Fitting a minibinder to a strand edge and a helix

A beta strand with an exposed edge poses a particular chemical problem: its backbone can hydrogen-bond to water, so a binder that displaces the water has to supply well-aligned partners of its own. Our target, a bacterial DUF3467 domain-containing protein, has such an edge beside a helix that mixes hydrophobic, polar and charged side chains. Every structure and outcome here is computed, with nothing measured.

The target sequence: MNAANQDATNPQAGKPQGANPQDQNIKVVFQDEVSKVGAYANAVSVHINANEVVLDFGYSVPNTKDPHEIMITSRVNMNHRSAEQFLSVLQNSLLDFRNKLKEAQAQMQAQQANGDANAKAA

The starting minibinder, 81 residues long: SMSREEILEEMAEELDDLSERAREEGDEELFDEALDVAADFLREMIEIARDGDDGDDDDDEYATLTVDFDLYGPHAEYRRR

In silico complex, binder last:
Amino acid sequence: MNAANQDATNPQAGKPQGANPQDQNIKVVFQDEVSKVGAYANAVSVHINANEVVLDFGYSVPNTKDPHEIMITSRVNMNHRSAEQFLSVLQNSLLDFRNKLKEAQAQMQAQQANGDANAKAA
Amino acid sequence: SMSREEILEEMAEELDDLSERAREEGDEELFDEALDVAADFLREMIEIARDGDDGDDDDDEYATLTVDFDLYGPHAEYRRR
């Protein structure tokens, strides 16, 4: 008697309820244990052609010849759009970090000023 | 008005000046400013590549940004083949 009341109007096929980019639905996995090993880089060379952006990461090698040498250890290829998004994410993340440092410094200075004011009042 | 190549060359010169002064003076604010210029240089390079060619050159034409954080600071070059 109740079978006719089953109405499948709810379109719940994918992952719809976590569409907020910040809700942690993104899972980061590594291809294997070797892929977990990072490469140190203190230098980068960026090459841009008509199809893609190439990021060459490595380290600077001091020498007396012109120009100086960079030893490349990792190469990443991106299309132009992905590279623009990467640049924006990186720049915004570094700006956020610098702002957090300024806030922490201001908090430490305010705590020190309050301590000094309390000592004078005492 | 300046061409896009002239803008890139001016940015590269500004970057070199900021990097040298930051290194000589130990000034983190100048270094931060140099990094902002480097980011702007990279954006301009990508825009030039996306708009196609400005000189009808081959696909081998490209631009290069090199950043060396320990020895010389950010340094940029625009290179035509």

The binder's first strand pairs with the target's backbone at Asn42, Val44, Val46 and Ile48. Its second helix lies along the target helix, from His80 to Arg98. Each step makes one or more swaps in the parent, the best binder so far, and only a predicted improvement is carried forward.

Does Arg50Tyr + Val67Lys + Leu71Glu help or harm predicted binding? It harms it. In the parent, binder Arg50 forms a salt bridge from the helix to target Glu84, strand residue Val67 rests against target Val44, and loop residue Leu71 meets target Pro62. The variant has no reliable bound position. Losing the bridge or putting charges at hydrophobic contacts could be responsible, but no single swap can be blamed.

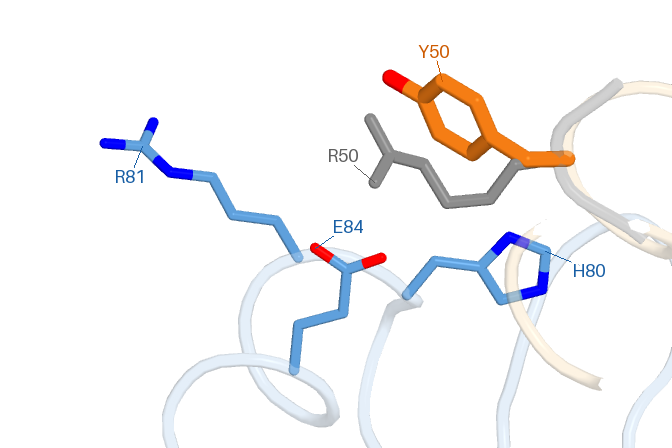
Arg50Tyr, with the old side chain in gray, the new one in orange, and target His80, Arg81 and Glu84 in blue. Throughout, dashed lines are the polar contacts of just the one model drawn; the text follows the consensus of the predictions, so the two can differ.

Would Arg43Asp make the binder worse or better? Worse, by prediction. On the binder's second helix, Arg43 lies against target Leu87 and hydrogen-bonds to Gln91. With aspartate, the binder cannot be placed with confidence, perhaps because a short acid offers neither arginine's reach nor its hydrogen-bond donors.

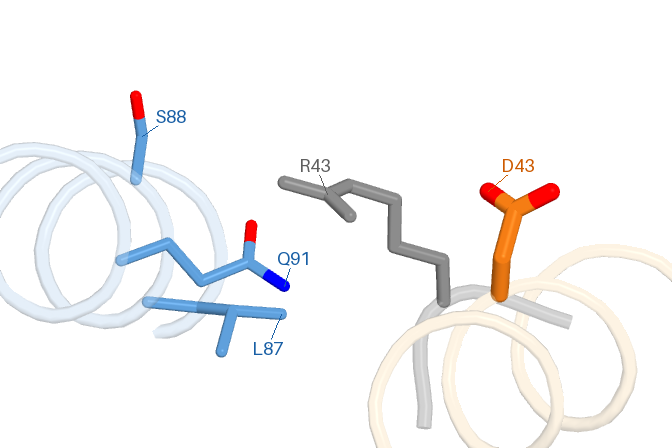
Arg43Asp beside target Leu87, Ser88 and Gln91.

Should we expect Leu65Phe to leave binding intact or change it? Predicted binding stays about the same. This strand position keeps its backbone hydrogen bond to target Val46, and the ring adds packing against that valine without a clear benefit. Leucine stays.

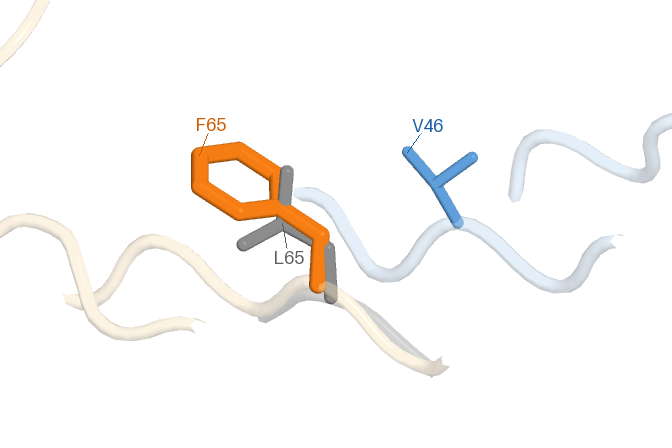
Leu65Phe beside target Val46.

Is Ala63Leu a help or a harm? A predicted help, and it joins the parent. The backbone bond to target Ile48 is unchanged, but along the strand binder Tyr62 gains hydrogen bonds to target Asn49 and Glu52, and binder Thr66 to target Ser45. Binder Arg50 is no longer close to the like-charged target Arg81, though some packing on target His80 and Val44 goes. Leucine may act indirectly, by adjusting how the strand sits.

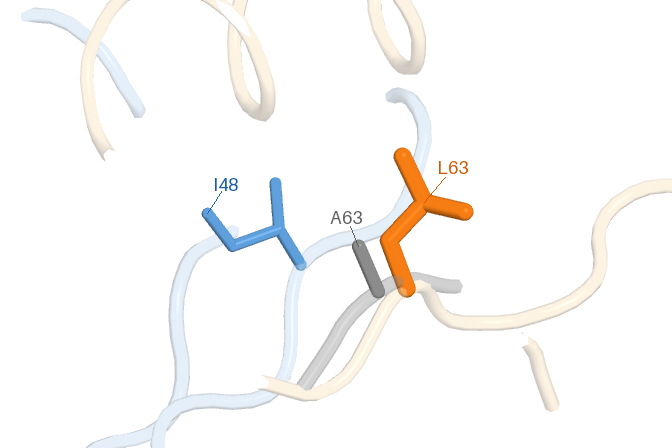
Ala63Leu beside target Ile48.

Would binding be worse or better with Ala39Phe? Better, as modelled, so the swap is kept. From the binder's second helix, alanine reaches only target Leu87, whereas phenylalanine also covers Leu90, Gln91 and Leu94. A large nonpolar ring probably pays here by shielding those leucines from water.

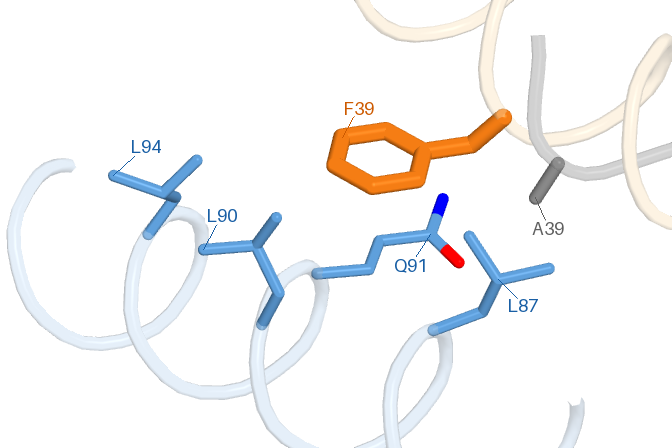
Ala39Phe with target Leu87, Leu90, Gln91 and Leu94.

Does Leu8Ile leave predicted binding intact or shift it? It leaves it essentially intact, and the parent stands. This position is in the binder's first helix, where neither side chain makes lasting contact with the target.

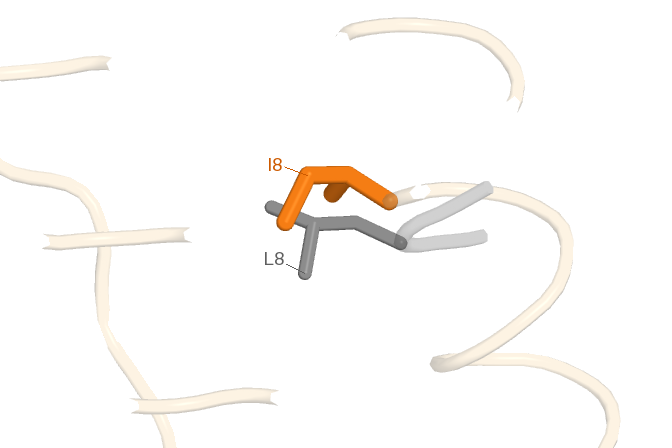
Leu8Ile, with no target residue near enough to draw.

Does Leu35Met help or harm? Neither, really, in the prediction. Leu35, on the binder's second helix, only grazes target Leu94, and methionine finds no consistent contact. There seems little to lose or gain, and leucine stays.

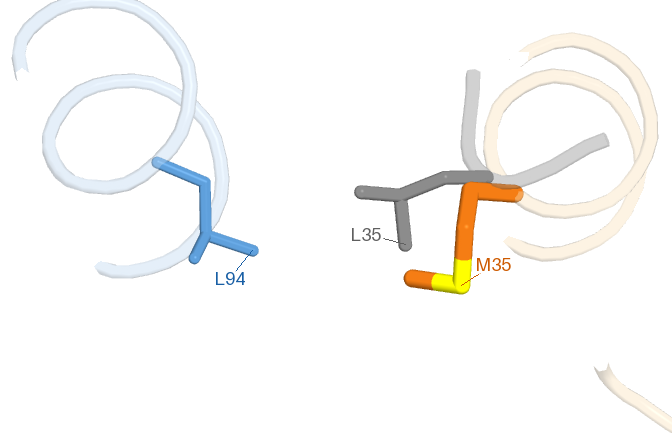
Leu35Met near target Leu94.

Would Asp68Ile make a worse binder or a better one? A better one, as computed, and it becomes the parent. The strand's aspartate hydrogen-bonds to target Ser60 and His68, while isoleucine leans on target Ile70. Elsewhere, binder Asp59 gains a backbone hydrogen bond to target Asn49, and binder Asp70 lets go of target Asn42. Nonpolar contact may suit this spot better than a charge that must shed water.

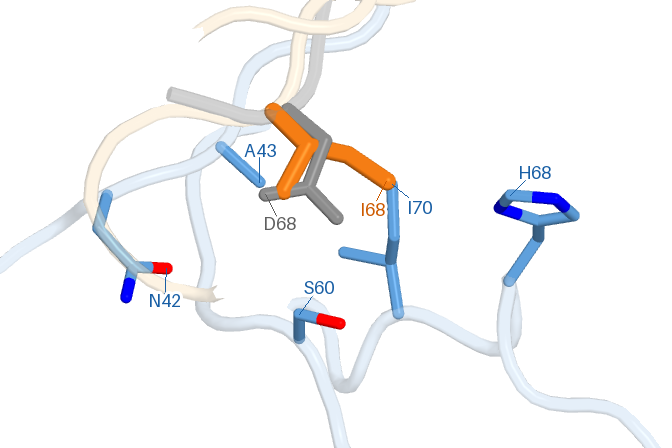
Asp68Ile among target Asn42, Ala43, Ser60, His68 and Ile70.

Should Asp59Thr preserve binding or change it? It roughly preserves predicted binding and is not kept. In this binder loop, threonine gives up the backbone bond to target Asn49 and merely brushes Asn49 and Ala50, which suggests that the bond matters little.

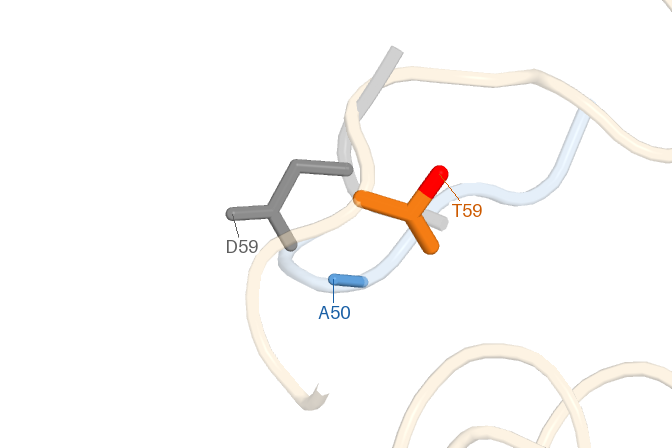
Asp59Thr near target Ala50.

Does Phe39Tyr help binding or hurt it? It is predicted to hurt. The ring still meets target Leu87 and Gln91 but loses Leu90 and Leu94, and binder Ile46 comes away from target Val53. The added hydroxyl is probably a poor fit among the leucines.

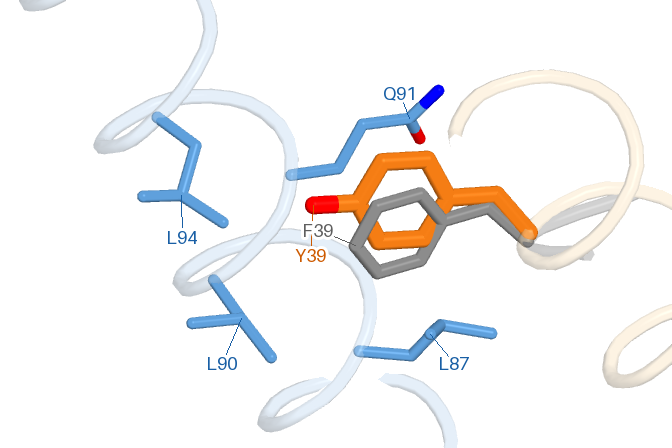
Phe39Tyr with target Leu87, Leu90, Gln91 and Leu94.

Would the binder fare worse or better with Ala49Leu? Worse, by prediction. Near the end of the binder's second helix, alanine touches target Asn49. Leucine adds target Ile48, while binder Asp59 loses its seemingly dispensable bond to target Asn49. These contacts do not explain the decline.

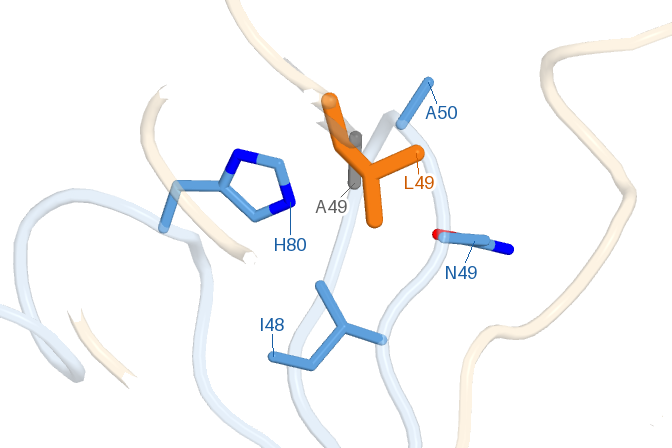
Ala49Leu beside target Ile48, Asn49, Ala50 and His80.

Should we expect Tyr62Gln + Thr66Trp + Val67Asp to leave binding alone or change it? Expect a large change for the worse. Binder position 62 keeps target His47 but loses Ile48, Asn49 and Glu52. Tryptophan trades a hydrogen bond to target Ser45 for added packing on Ala43 and Ile70. The backbone bonds from binder position 67 to target Val44 and from binder Leu63 to target Ile48 disappear. Disrupted strand pairing is a likely cause, though the swaps cannot be separated.

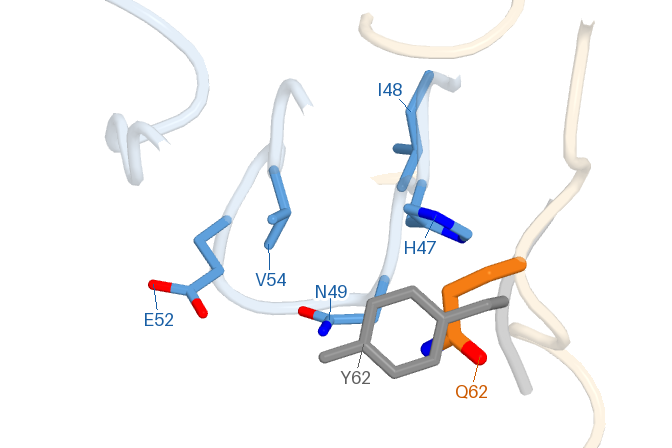
Tyr62Gln with target His47, Ile48, Asn49 and Glu52.

Is Tyr62His helpful or harmful? Harmful, as modelled. Tyrosine lies against target His47, Ile48 and Asn49 and hydrogen-bonds to Asn49 and Glu52, but histidine retains only the packing on Asn49. Binder Ile46 also exchanges target Ile48 for Ala83. Losing touch with target His47 may be part of the cost.

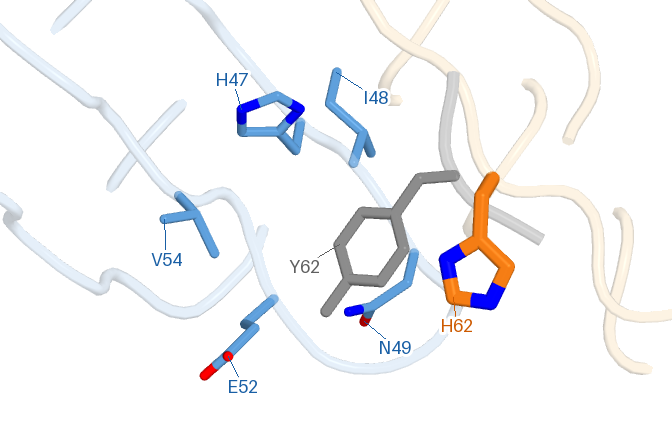
Tyr62His with target His47, Ile48, Asn49 and Glu52.

Would Ala49Gln + Val67Ile + Ile68Thr make binding worse or better? Better, in the prediction, and all three enter the parent. Glutamine adds packing on target Ile48 and a hydrogen bond to its backbone. Binder Ile67 preserves the pairing with target Val44, and binder Thr68 touches target Ala43 as well as Ile70. The credit belongs to the set.

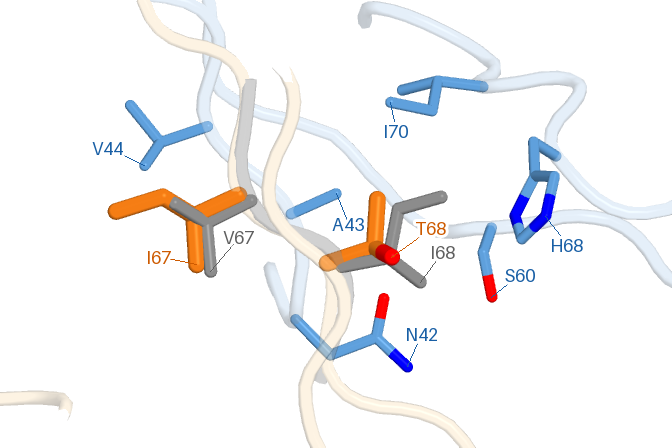
Ile68Thr and Val67Ile near target Asn42, Ala43, Val44 and Ile70.

Does Gln49Leu leave modelled binding intact or change it? It changes it for the worse. Leucine sits against target Ile48 and Asn49 as glutamine does, but its side chain cannot hydrogen-bond to the target backbone. That points to a role for glutamine's amide.

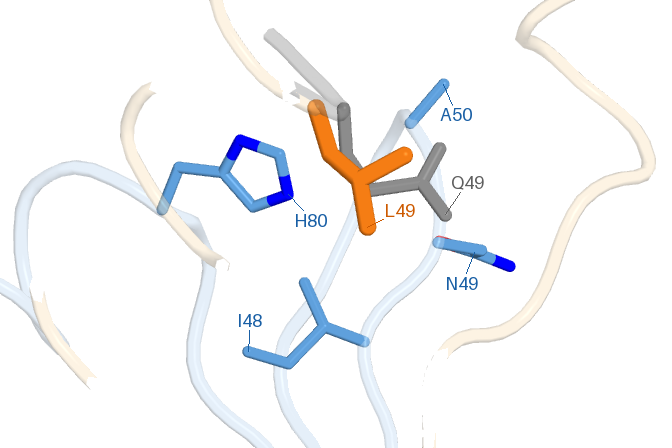
Gln49Leu beside target Ile48, Asn49, Ala50 and His80.

Does Leu63Tyr help or harm? It harms predicted binding severely. This strand position loses its backbone bond to target Ile48 and now scarcely reaches it. Binder Gln49's hydrogen bond and binder Tyr62's packing with that same residue go too. Tyrosine may be too bulky for this end of the strand to seat.

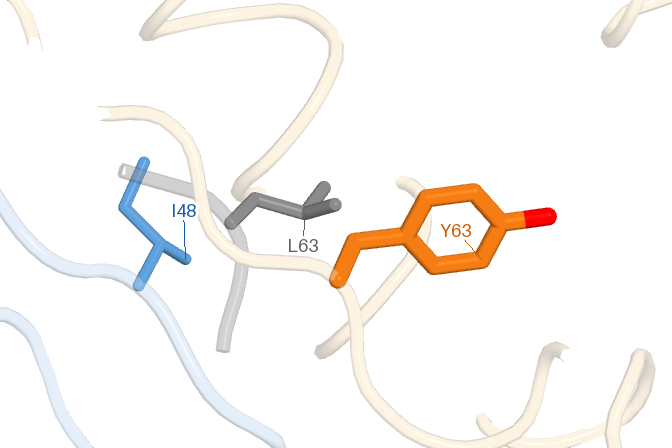
Leu63Tyr beside target Ile48.

Would Tyr62Ile leave the binder worse off or better? Better, as computed, and it is carried forward. Isoleucine keeps only the contact with target His47, giving up Ile48 and Asn49. Binder Ile46 gains target Ala83, but binder Gln49 loses its bond to target Ile48, and binder Glu47 nears the like-charged target Glu84. The contacts do not readily explain the gain, though isoleucine's preference for beta strands may contribute.

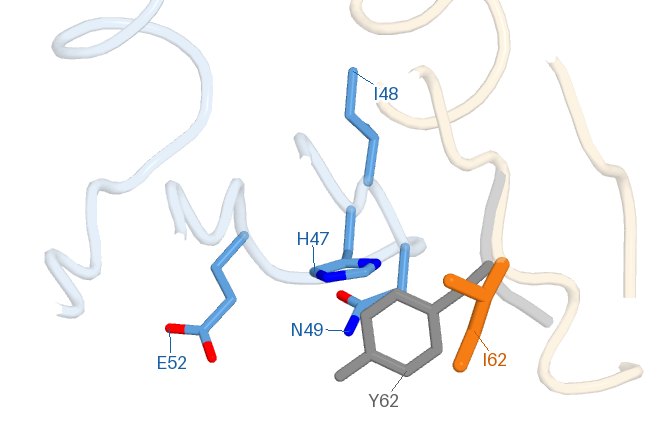
Tyr62Ile with target His47, Ile48, Asn49 and Glu52.

On this parent, should Gln49Leu leave binding intact or alter it? It alters predicted binding for the worse. Glutamine now hydrogen-bonds to the backbone of target Ala50. Leucine keeps the packing on target Ile48 and Asn49 without that bond, and binder Ile62 slips off target His47. Since leucine also loses to alanine, bulk without a polar tip seems to be the trouble.

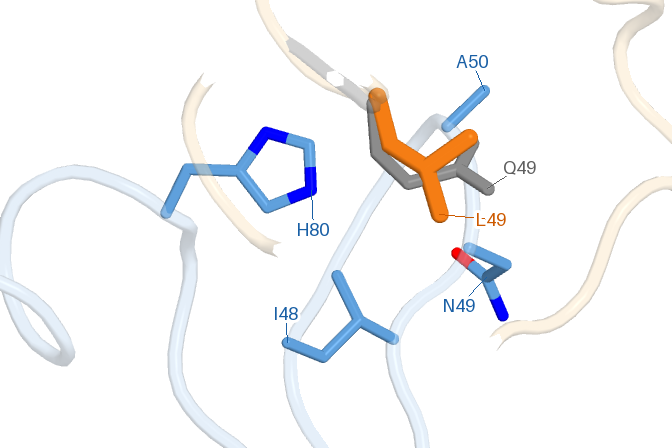
Gln49Leu with target Ile48, Asn49, Ala50 and His80.

Does Phe39His help or harm binding? The prediction is a large harm. Histidine touches and hydrogen-bonds to target Gln91 but abandons Leu87, Leu90 and Leu94. Binder Asp32 and Asp36 also lose their salt bridges to target Arg98, suggesting that the nonpolar ring anchors this stretch of helix.

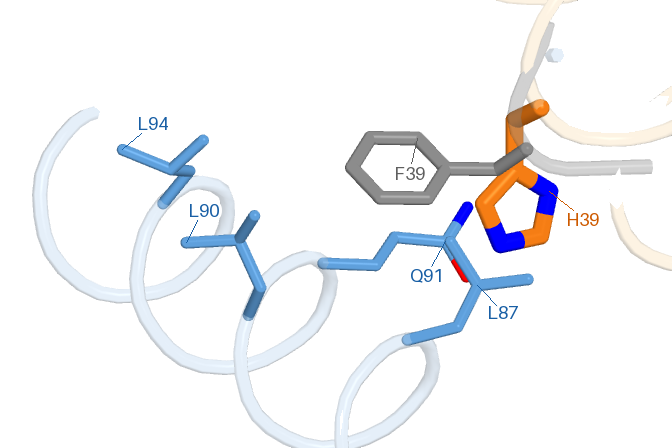
Phe39His with target Leu87, Leu90, Gln91 and Leu94.

The best design overall carries Ala39Phe + Ala49Gln + Tyr62Ile + Ala63Leu + Val67Ile + Asp68Thr. It is predicted to bind far better than the start, with a confidently modelled interface.

Its sequence: SMSREEILEEMAEELDDLSERAREEGDEELFDEALDVAFDFLREMIEIQRDGDDGDDDDDEILTLTITFDLYGPHAEYRRR

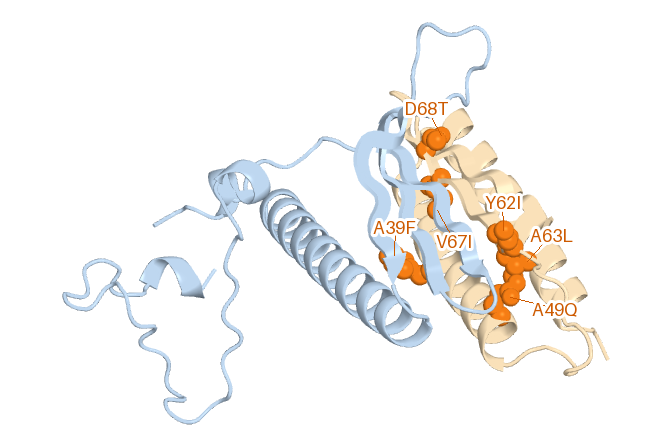
The final complex, with the target in pale blue, the binder in pale orange, and side chains that differ from the start as orange spheres.

The predictions favor a binder whose strand stays paired, with positions 63, 65, 67 and 69 bonded to the backbone of target Ile48, Val46, Val44 and Asn42. Along that strand, they prefer isoleucine to tyrosine or histidine at 62, and leucine to alanine or tyrosine at 63. At binder position 68, they favor an uncharged side chain that reaches target Ile70.

On the binder's helix, they favor phenylalanine at 39 to cover the target's leucines, and glutamine at 49 to bond with its backbone. Around these, binder Leu42, Met45 and Ile46 supply hydrophobic packing, binder Arg43 reaches target Gln91, and salt bridges to target Arg98 and Glu84 flank the patch. The predicted choices to avoid are a polar ring at binder position 39, aspartate at 43, leucine at 49, and swaps that pull the paired strands apart.